# Tuning a minibinder against a Bacillus restriction endonuclease

The target is a restriction endonuclease, a DNA-cutting enzyme, from Bacillus; the sequence shown may be just one domain of it.

Target sequence: MTLPDISMNGLYDAQVLIRARYLQNDYSVDTLLSLSPREFEYLIAKLYKSLGYNVQLTPPSNDGGKDVVAENQEIGRKERLFIECKRYKKNVGIEKARALVGSITHAKATKGVLIGAKGFTRATINFAKENPSVELIGGQELLHFLDENLGKNWFDLIPKYIKELKEDGNNH

Starting binder, 80 residues: MTEEQKQALKELRAEFQEIIAAFLEPNEDETPEELLKGFKENLMIVFLRVARQFPDDPEFVRILKEEAEKTIEEYKKAAQ

Co-folded model of the target and the binder:
């Protein structure tokens, strides 16, 4: 596969939007992958904030194995979630899920969430079935989750979400 | 190159290396051909994201494209 010429930037963006309008999965996942790694993390943080969590993005230099921490302190519903985001056109393998379990245990979190933009290997899925402290969210599930909680125009609102989260004083 | 362009190239190179590392991880569900296709698509998306920040500098965009093409060959050799 050869890369497109420079004049194709506008056409590529239009093709992504056109295919998303026709609901083609690869372009919907491509929309998520078109975000920088940090923009994707902010989008996920906004999603969990919309679910009622207090959210914190980890600093870019943090090597603790998680990208977003989401907390609920309501009596009877206390939770501490470690959320890790993988933005690759490759199924996420079992080693990432194992690492997340280790992080949960060490830091005494309630649950880990592993987000894979494309999806997960069968080994990863089987591992999560046997380890209920880890939840897997794939690209299509994520797109539906985003639509339902942030509305169908969430992609256009990402700059607004980033501004809001930075003003919250919890994120870098 | 401007300082902004130097920084963008440095960040693109770093992201390309992360993608190589991710695609070289064991994967029982995807064939080498599927992995190569996904790798190229991933690199294309990153290249286009960075290139669109510099729409009026075709020479810099050519440098980014060459970096992406070099990275594809690097991945092919490492994946053998």

The site centers on a target loop running through Arg87, Tyr88, Lys89, Lys90 and Asn91. On one side lie Lys96, Lys118 and the Thr121–Ala123 stretch, and on the other a patch from Asp30 to Pro37. The binder meets this lysine-rich surface with its first two helices and the loop between them.

All structures and outcomes here are computed, so experiments could tell a different story. Each variant makes two swaps in the template, the best design so far, and is compared with it.

## 1. p.Ala22Gln + p.Lys40Tyr

In the binder's first helix, Ala22 rests against target Tyr88 and makes a backbone hydrogen bond to target Lys90. Binder Lys40, in the second helix, touches target Met1. The pair is predicted to weaken binding greatly, and the starting design remains the template. No reliable bound structure emerges. Glutamine may be too long for the space beside Tyr88, although the new tyrosine could also be responsible.

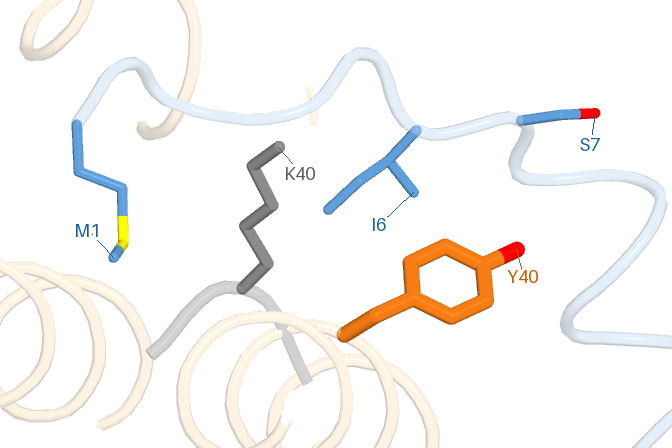
The p.Lys40Tyr swap near target Met1, Ile6 and Ser7, with the old side chain gray, the new one orange and target residues blue, as in all close-ups. In every panel, a dashed line is a polar contact in that particular model; the text follows the consensus of the predictions, so the two can differ.

## 2. p.Glu41Arg + p.Val61Phe

Binder Glu41, in the second helix, forms a salt bridge with target Lys89, while Val61 in the third has no lasting contact with the target. This variant ranks far worse and cannot be placed with confidence. Arginine puts a positive charge where a negative one met the lysine, so repulsion is a plausible cause; the phenylalanine's share is unknown.

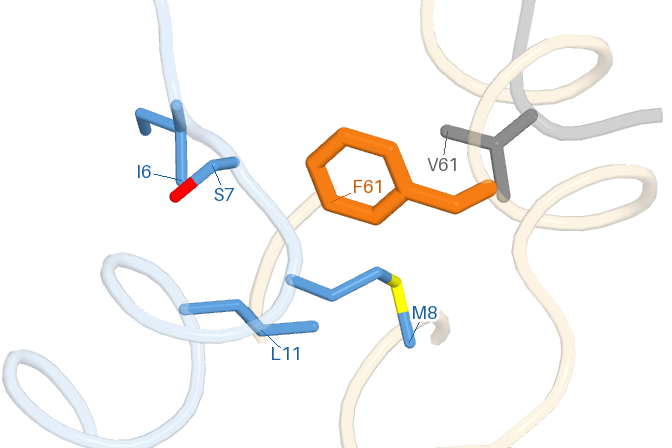
The p.Val61Phe swap with target Ile6, Ser7, Met8 and Leu11.

## 3. p.Asn42Thr + p.Ala68Met

From the second helix, binder Asn42 hydrogen-bonds to the backbone of target Lys89. Ala68, in the third, just grazes target Leu3. Together the swaps are computed to be favorable, and both enter the template.

Thr42 keeps the hydrogen bond and adds contact with target Tyr88, while Met68 finds no regular partner. The binder shifts: its Phe23 takes over from Ile19 against Tyr88, and its Arg49 reaches target Ser34. Threonine's compact combination of a hydroxyl and a methyl may suit a spot needing both bonding and packing, though its effect is not separated from methionine's.

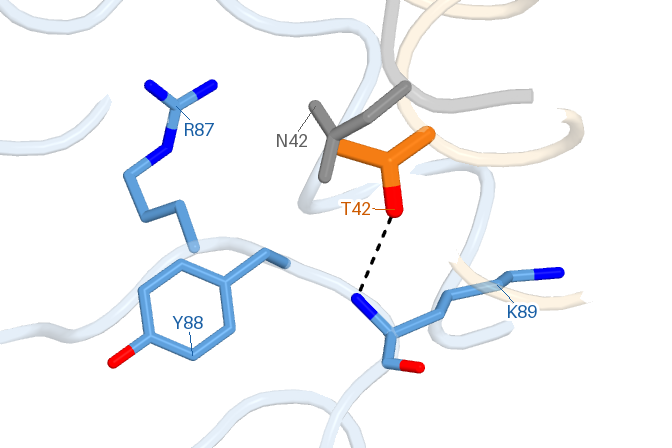
The p.Asn42Thr swap beside target Arg87, Tyr88 and Lys89.

## 4. p.Glu30Tyr + p.Arg62Phe

Glu30, in the binder's loop, lies against target Lys90 and Asn91, hydrogen-bonds to the Asn91 backbone and pairs with target Lys118. Binder Arg62, in the third helix, has no consistent target contact. The result is expected to be a much weaker binder, so the template stands. Its placement is uncertain, perhaps because neutral, bulky tyrosine cannot replace a carboxylate that both accepts a hydrogen bond and balances a charge.

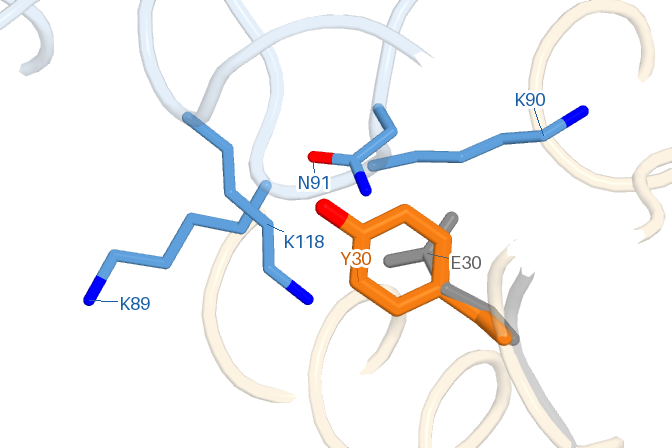
The p.Glu30Tyr swap, overlaid on the template's pose, with target Lys90, Asn91 and Lys118.

## 5. p.Glu28Gly + p.Leu43Val

Binder loop residue Glu28 touches target Thr121 and bonds to the backbone of target Ala123. Leu43, in the second helix, does not regularly meet the target. The combination is predicted to strengthen binding and becomes the template.

Neither new residue holds a steady contact, but the binder moves and its Asn27 now reaches Thr121. Glycine allows backbone angles that other residues disfavor, which may help the loop settle. The smaller valine could instead alter the binder's own packing.

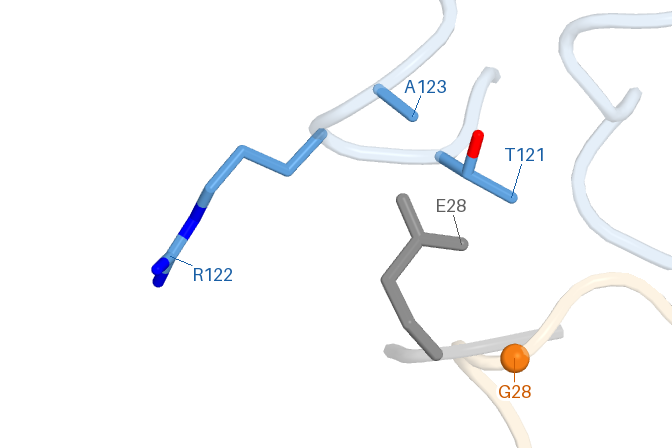
The p.Glu28Gly swap near target Thr121, Arg122 and Ala123.

## 6. p.Lys37Asn + p.Thr42Tyr

Both positions lie in the binder's second helix. Lys37 has no stable target partner, whereas Thr42 contacts target Tyr88 and the Lys89 backbone. These swaps are predicted to be severely damaging and are dropped. With no trustworthy complex to inspect, one can only infer that tyrosine is too large for a place so close to the target's main chain.

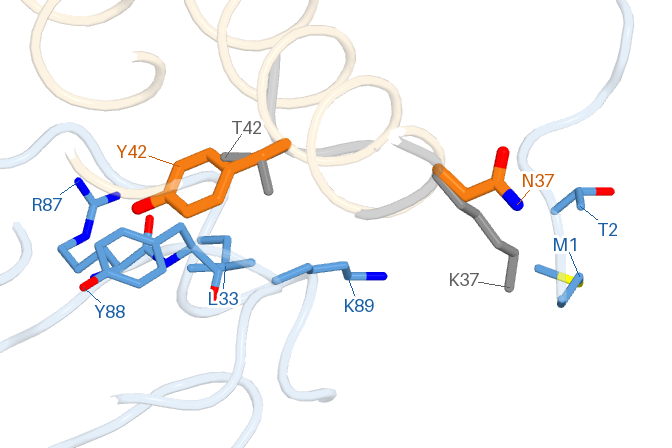
The p.Thr42Tyr and p.Lys37Asn swaps, overlaid on the template's pose, with target residues including Met1, Tyr88 and Lys89.

## 7. p.Thr42Phe + p.Glu69Arg

Binder Thr42, with its contacts to target Tyr88 and Lys89, changes again, along with third-helix Glu69, which has no persistent target contact. Compared with the template, the pair is computed to be highly unfavorable. Again no binding mode is convincing. Two aromatic replacements with different companion swaps now point the same way, suggesting that position 42 needs a small side chain.

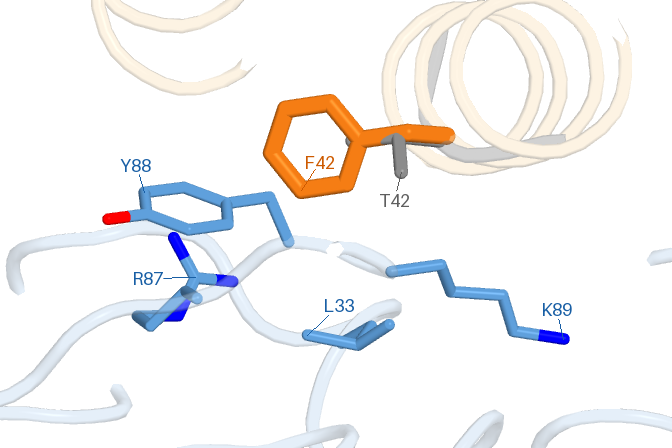
The p.Thr42Phe swap, overlaid on the template's pose, with target Leu33, Tyr88 and Lys89.

## 8. p.Glu25Tyr + p.Glu41Tyr

Binder Glu25, in the loop, has a salt bridge to target Lys96 and a backbone hydrogen bond to target Lys90. Binder Glu41 leans on target Lys89 and pairs with its charge. Replacing both is predicted to weaken binding sharply, leaving the template unchanged and the variant without a dependable pose. Losing two acids opposite lysines is the likely reason, though their separate costs are unknown.

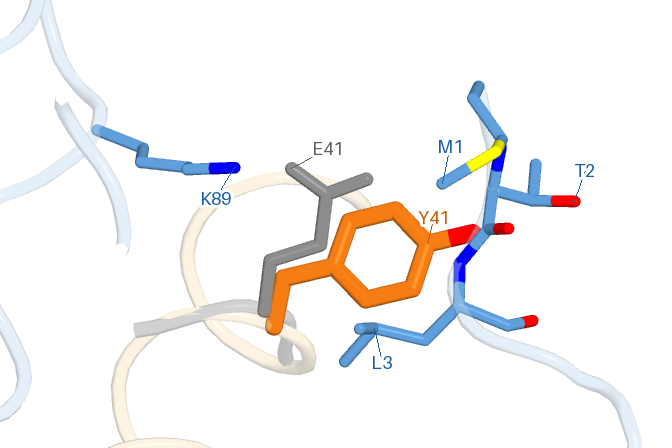
The p.Glu41Tyr swap, overlaid on the template's pose, with target Met1, Leu3 and Lys89.

## 9. p.Ile45Tyr + p.Arg52Ile

Along the binder's second helix, Ile45 nestles against target Asp30, Leu33 and Ser34, and Arg52 brushes target Gln24 and Ser34. The variant ranks far below the template, and how it would sit is unclear. A long, flat tyrosine may not fit where branched isoleucine does, but the loss of arginine could also matter.

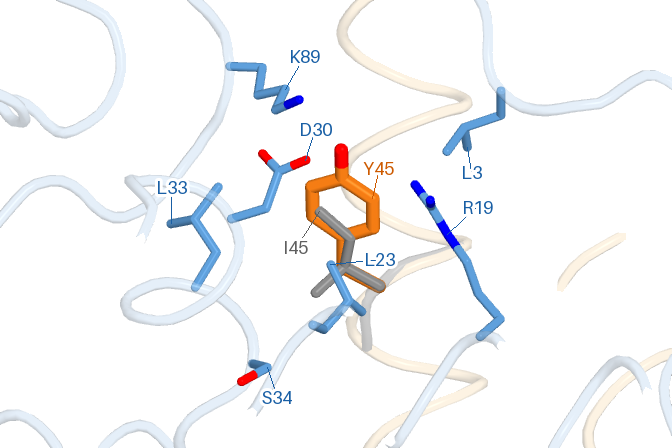
The p.Ile45Tyr swap, overlaid on the template's pose, with target residues including Asp30, Leu33 and Ser34.

## 10. p.Glu15Asp + p.Ala22Gln

In the binder's first helix, Glu15 touches target Pro37 and forms a salt bridge with target Arg87, while Ala22 sits against target Tyr88 and bonds to Lys90. A much weaker binder is expected, and neither swap is kept. The complex is too uncertain to read. Aspartate retains the charge but may fall short of Arg87; however, Gln22 also appeared in variant 1 and might account for both results.

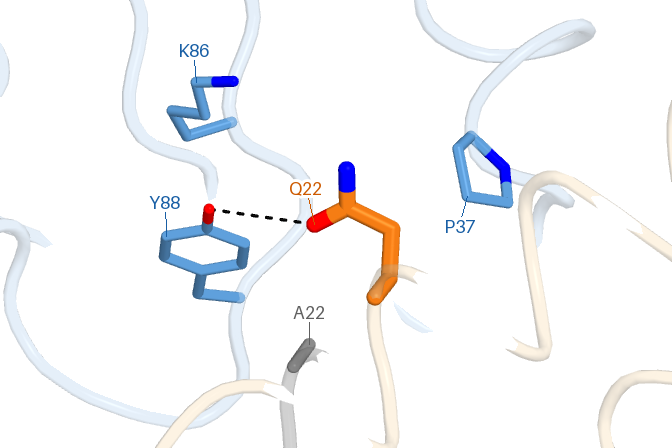
The p.Ala22Gln swap with target Pro37, Lys86 and Tyr88.

## 11. p.Glu3Pro + p.Asn27Asp

Glu3, near the start of the binder's first helix, has no regular target contact. Loop residue Asn27 touches target Lys90 and Thr121 and bonds to the Asn91 backbone. This pair is predicted to be advantageous and is carried forward.

The pose shifts, and Asp27 lies against target Gly93 and Glu95, hydrogen-bonding to the backbone of Ile94 and Glu95. These two residues begin a target helix, where exposed backbone NH groups favor a carboxylate. Such helix capping is an attractive explanation. Pro3 makes no steady contact, but proline suits the start of a helix and may also contribute.

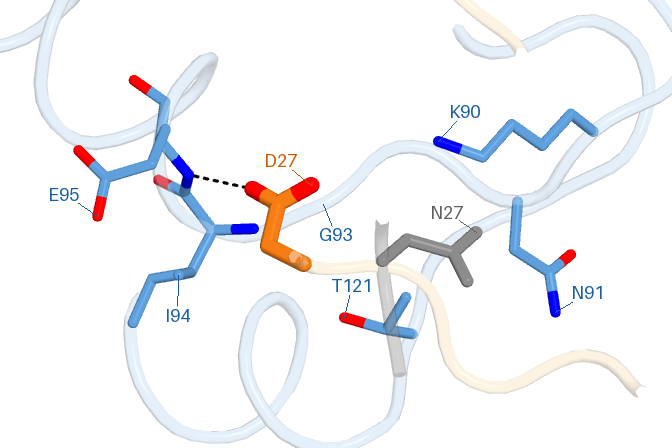
The p.Asn27Asp swap with target residues including Gly93, Ile94 and Glu95.

## 12. p.Gly28Leu + p.Glu30Trp

Within the binder's loop, Gly28 only skims target Lys90 and Thr121, while Glu30 engages target Lys90, Asn91 and Lys118. The change is computed to be strongly unfavorable and is set aside. No credible pose is found. As in variant 4, an aromatic ring removes the acid facing Lys118, and leucine may additionally restrict the loop.

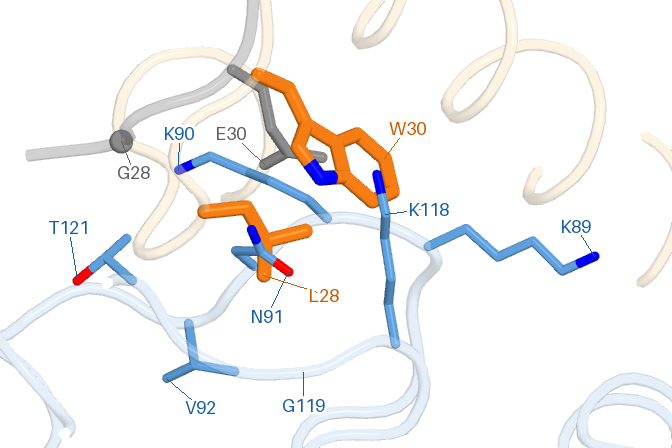
The p.Glu30Trp and p.Gly28Leu swaps, overlaid on the template's pose, with target residues including Lys90, Asn91 and Lys118.

## 13. p.Phe23His + p.Leu48Lys

Binder Phe23, in the first helix, spans target Tyr88, Lys89 and Lys90. Leu48, in the second, touches target Ala14. The swaps are predicted to be tolerated, ranking about level with the template, which stays in place.

His23 retains Tyr88 and Lys90 but not Lys89, and Lys48 has no steady partner. As the binder shifts, its Asp27 stops packing against target Glu95. Histidine's flat ring may do enough of phenylalanine's job in this setting.

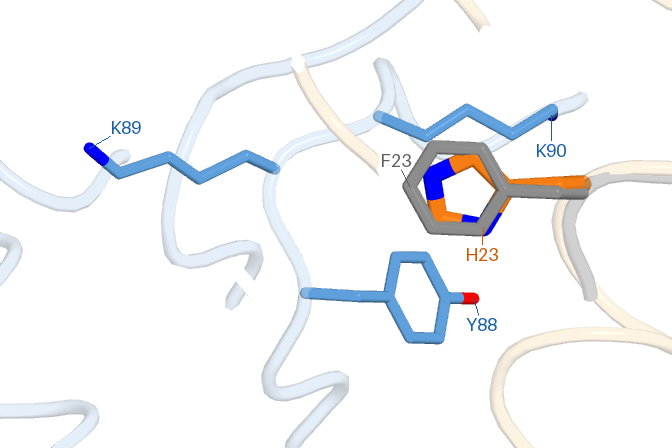
The p.Phe23His swap against target Tyr88, Lys89 and Lys90.

## 14. p.Ala22Glu + p.Gly28Glu

Binder Ala22 contacts target Tyr88 and Lys90, and Gly28 lies lightly against target Lys90 and Thr121. Glutamate at both positions is predicted to weaken binding substantially, so the template is retained.

Glu22 still touches Tyr88 and gains salt bridges to target Lys86 and Lys96, while Glu28 holds no contact. Binder Ile19 and Leu48 reach target Tyr88 and Arg19, respectively. Binder Asp27, however, gives up Gly93 and both hydrogen bonds to the target helix, pairing with Lys90 instead. The added salt bridges apparently do not compensate for the lost cap, and either swap could have displaced it.

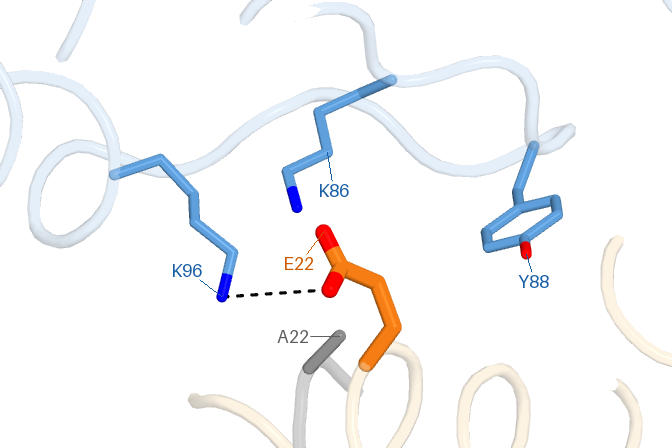
The p.Ala22Glu swap with target Lys86, Tyr88 and Lys96.

## 15. p.Asp29Asn + p.Gly38Gln

Asp29, in the binder's loop, touches target Thr121 and hydrogen-bonds to Asn91 and the Arg122 backbone. Binder Gly38, in the second helix, is just within reach of target Lys89. This variant ranks much worse than the template and has no well-defined placement. Asparagine keeps the shape but loses the charge and one accepting oxygen, which may disrupt those bonds; alternatively, glutamine may crowd Lys89.

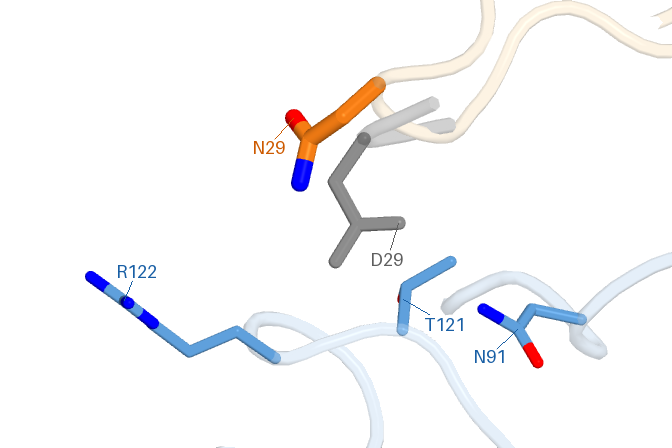
The p.Asp29Asn swap with target Asn91, Thr121 and Arg122.

## 16. p.Phe23His + p.Asp57Ser

Binder Phe23, lying across target Tyr88, Lys89 and Lys90, changes together with Asp57, a loop residue lacking steady target contact. The combination is predicted to be very damaging and is not adopted.

His23 makes the same contacts as in variant 13. Binder Asp27 now touches target Ile94 but also sits close to the like charge of Glu95. The contacts do not clearly explain so large a drop, and variant 13 argues against blaming histidine alone.

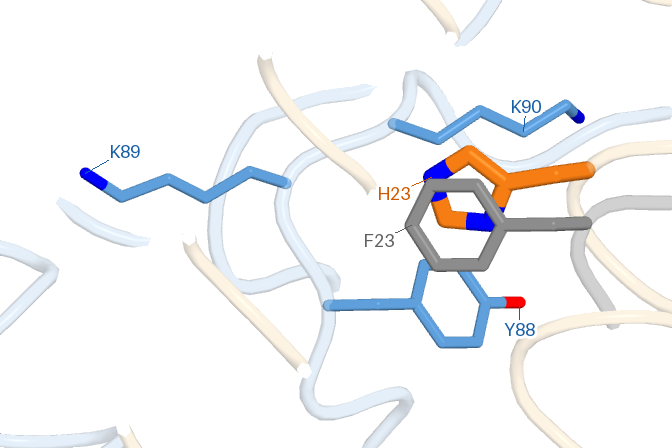
The p.Phe23His swap with target Tyr88, Lys89 and Lys90.

## 17. p.Glu15Leu + p.Phe23Met

Two first-helix binder residues change: Glu15, the salt-bridge partner of target Arg87, and Phe23, which covers target Tyr88 through Lys90. The variant is expected to be a far weaker binder than the template, and its pose is unresolved. Leucine cannot pair with arginine and flexible methionine offers no flat face, so either loss could be responsible.

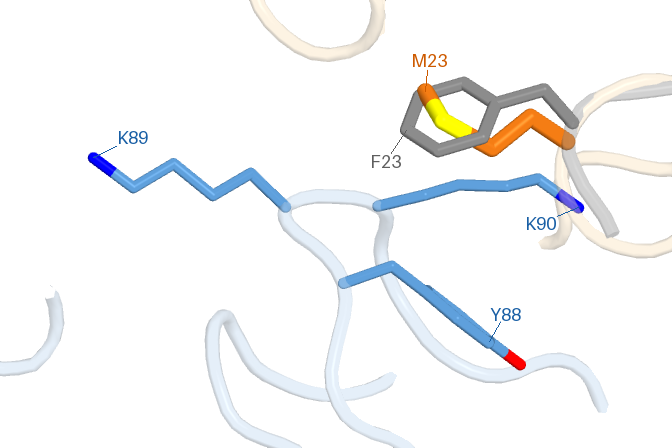
The p.Phe23Met swap, overlaid on the template's pose, with target Tyr88, Lys89 and Lys90.

## 18. p.Glu15Phe + p.Gly38Glu

Binder Glu15 pairs with target Arg87, and Gly38 makes glancing contact with target Lys89. The swaps are computed to be very unfavorable, and the template holds. No reliable complex results. Phenylalanine removes the salt bridge, while glutamate, despite a charge that complements Lys89, may need more room than position 38 offers.

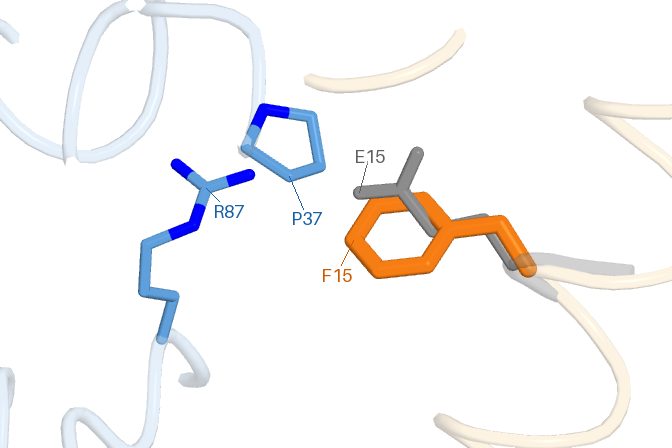
The p.Glu15Phe swap, overlaid on the template's pose, with target Pro37 and Arg87.

## What the target asks of a binder

The best design is variant 11, which carries p.Glu3Pro + p.Asn27Asp + p.Glu28Gly + p.Asn42Thr + p.Leu43Val + p.Ala68Met. It ranks far better than the start, and its interface is predicted with confidence.

Final sequence: MTPEQKQALKELRAEFQEIIAAFLEPDGDETPEELLKGFKETVMIVFLRVARQFPDDPEFVRILKEEMEKTIEEYKKAAQ

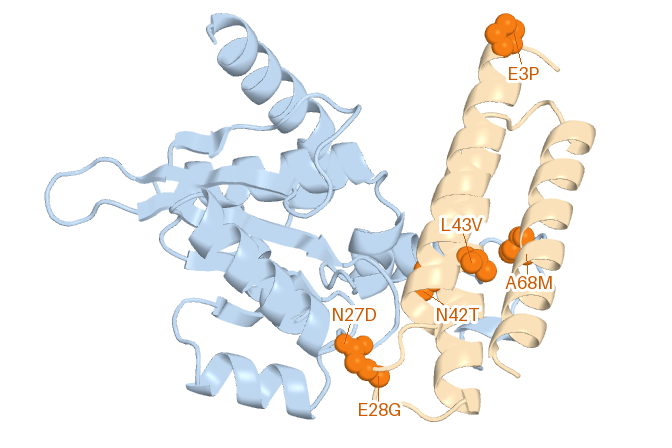
The final complex, with the target pale blue, the binder pale orange and side chains that differ from the start as orange spheres.

The predictions favor acids in specific places. Binder Glu15, Glu25, Glu30 and Glu41 pair with target Arg87, Lys96, Lys118 and Lys89, respectively. Binder Asp27 caps the target helix at Ile94 and Glu95, and Asp29 bonds to target Asn91 and the Arg122 backbone, with flexible Gly28 between the two aspartates.

Around the target's Tyr88–Lys90 stretch, they favor small side chains at binder positions 22 and 38, compact polar threonine at 42 and a ring at 23, where phenylalanine is the safer choice. Binder Leu35 adds packing against Lys90. Farther along, binder Ile45 and Arg49 cover the target patch from Asp30 to Ser36, Leu48 meets target Ala14, and Lys65 and Met68 touch target Met8.

Since every swap was tested in a pair, the warnings remain inferences. The predictions discourage replacing the salt-bridging acids, enlarging positions 22, 28 or 38, placing aromatic rings at 42 or 45, and trading the Asp27 backbone hydrogen bonds for extra salt bridges.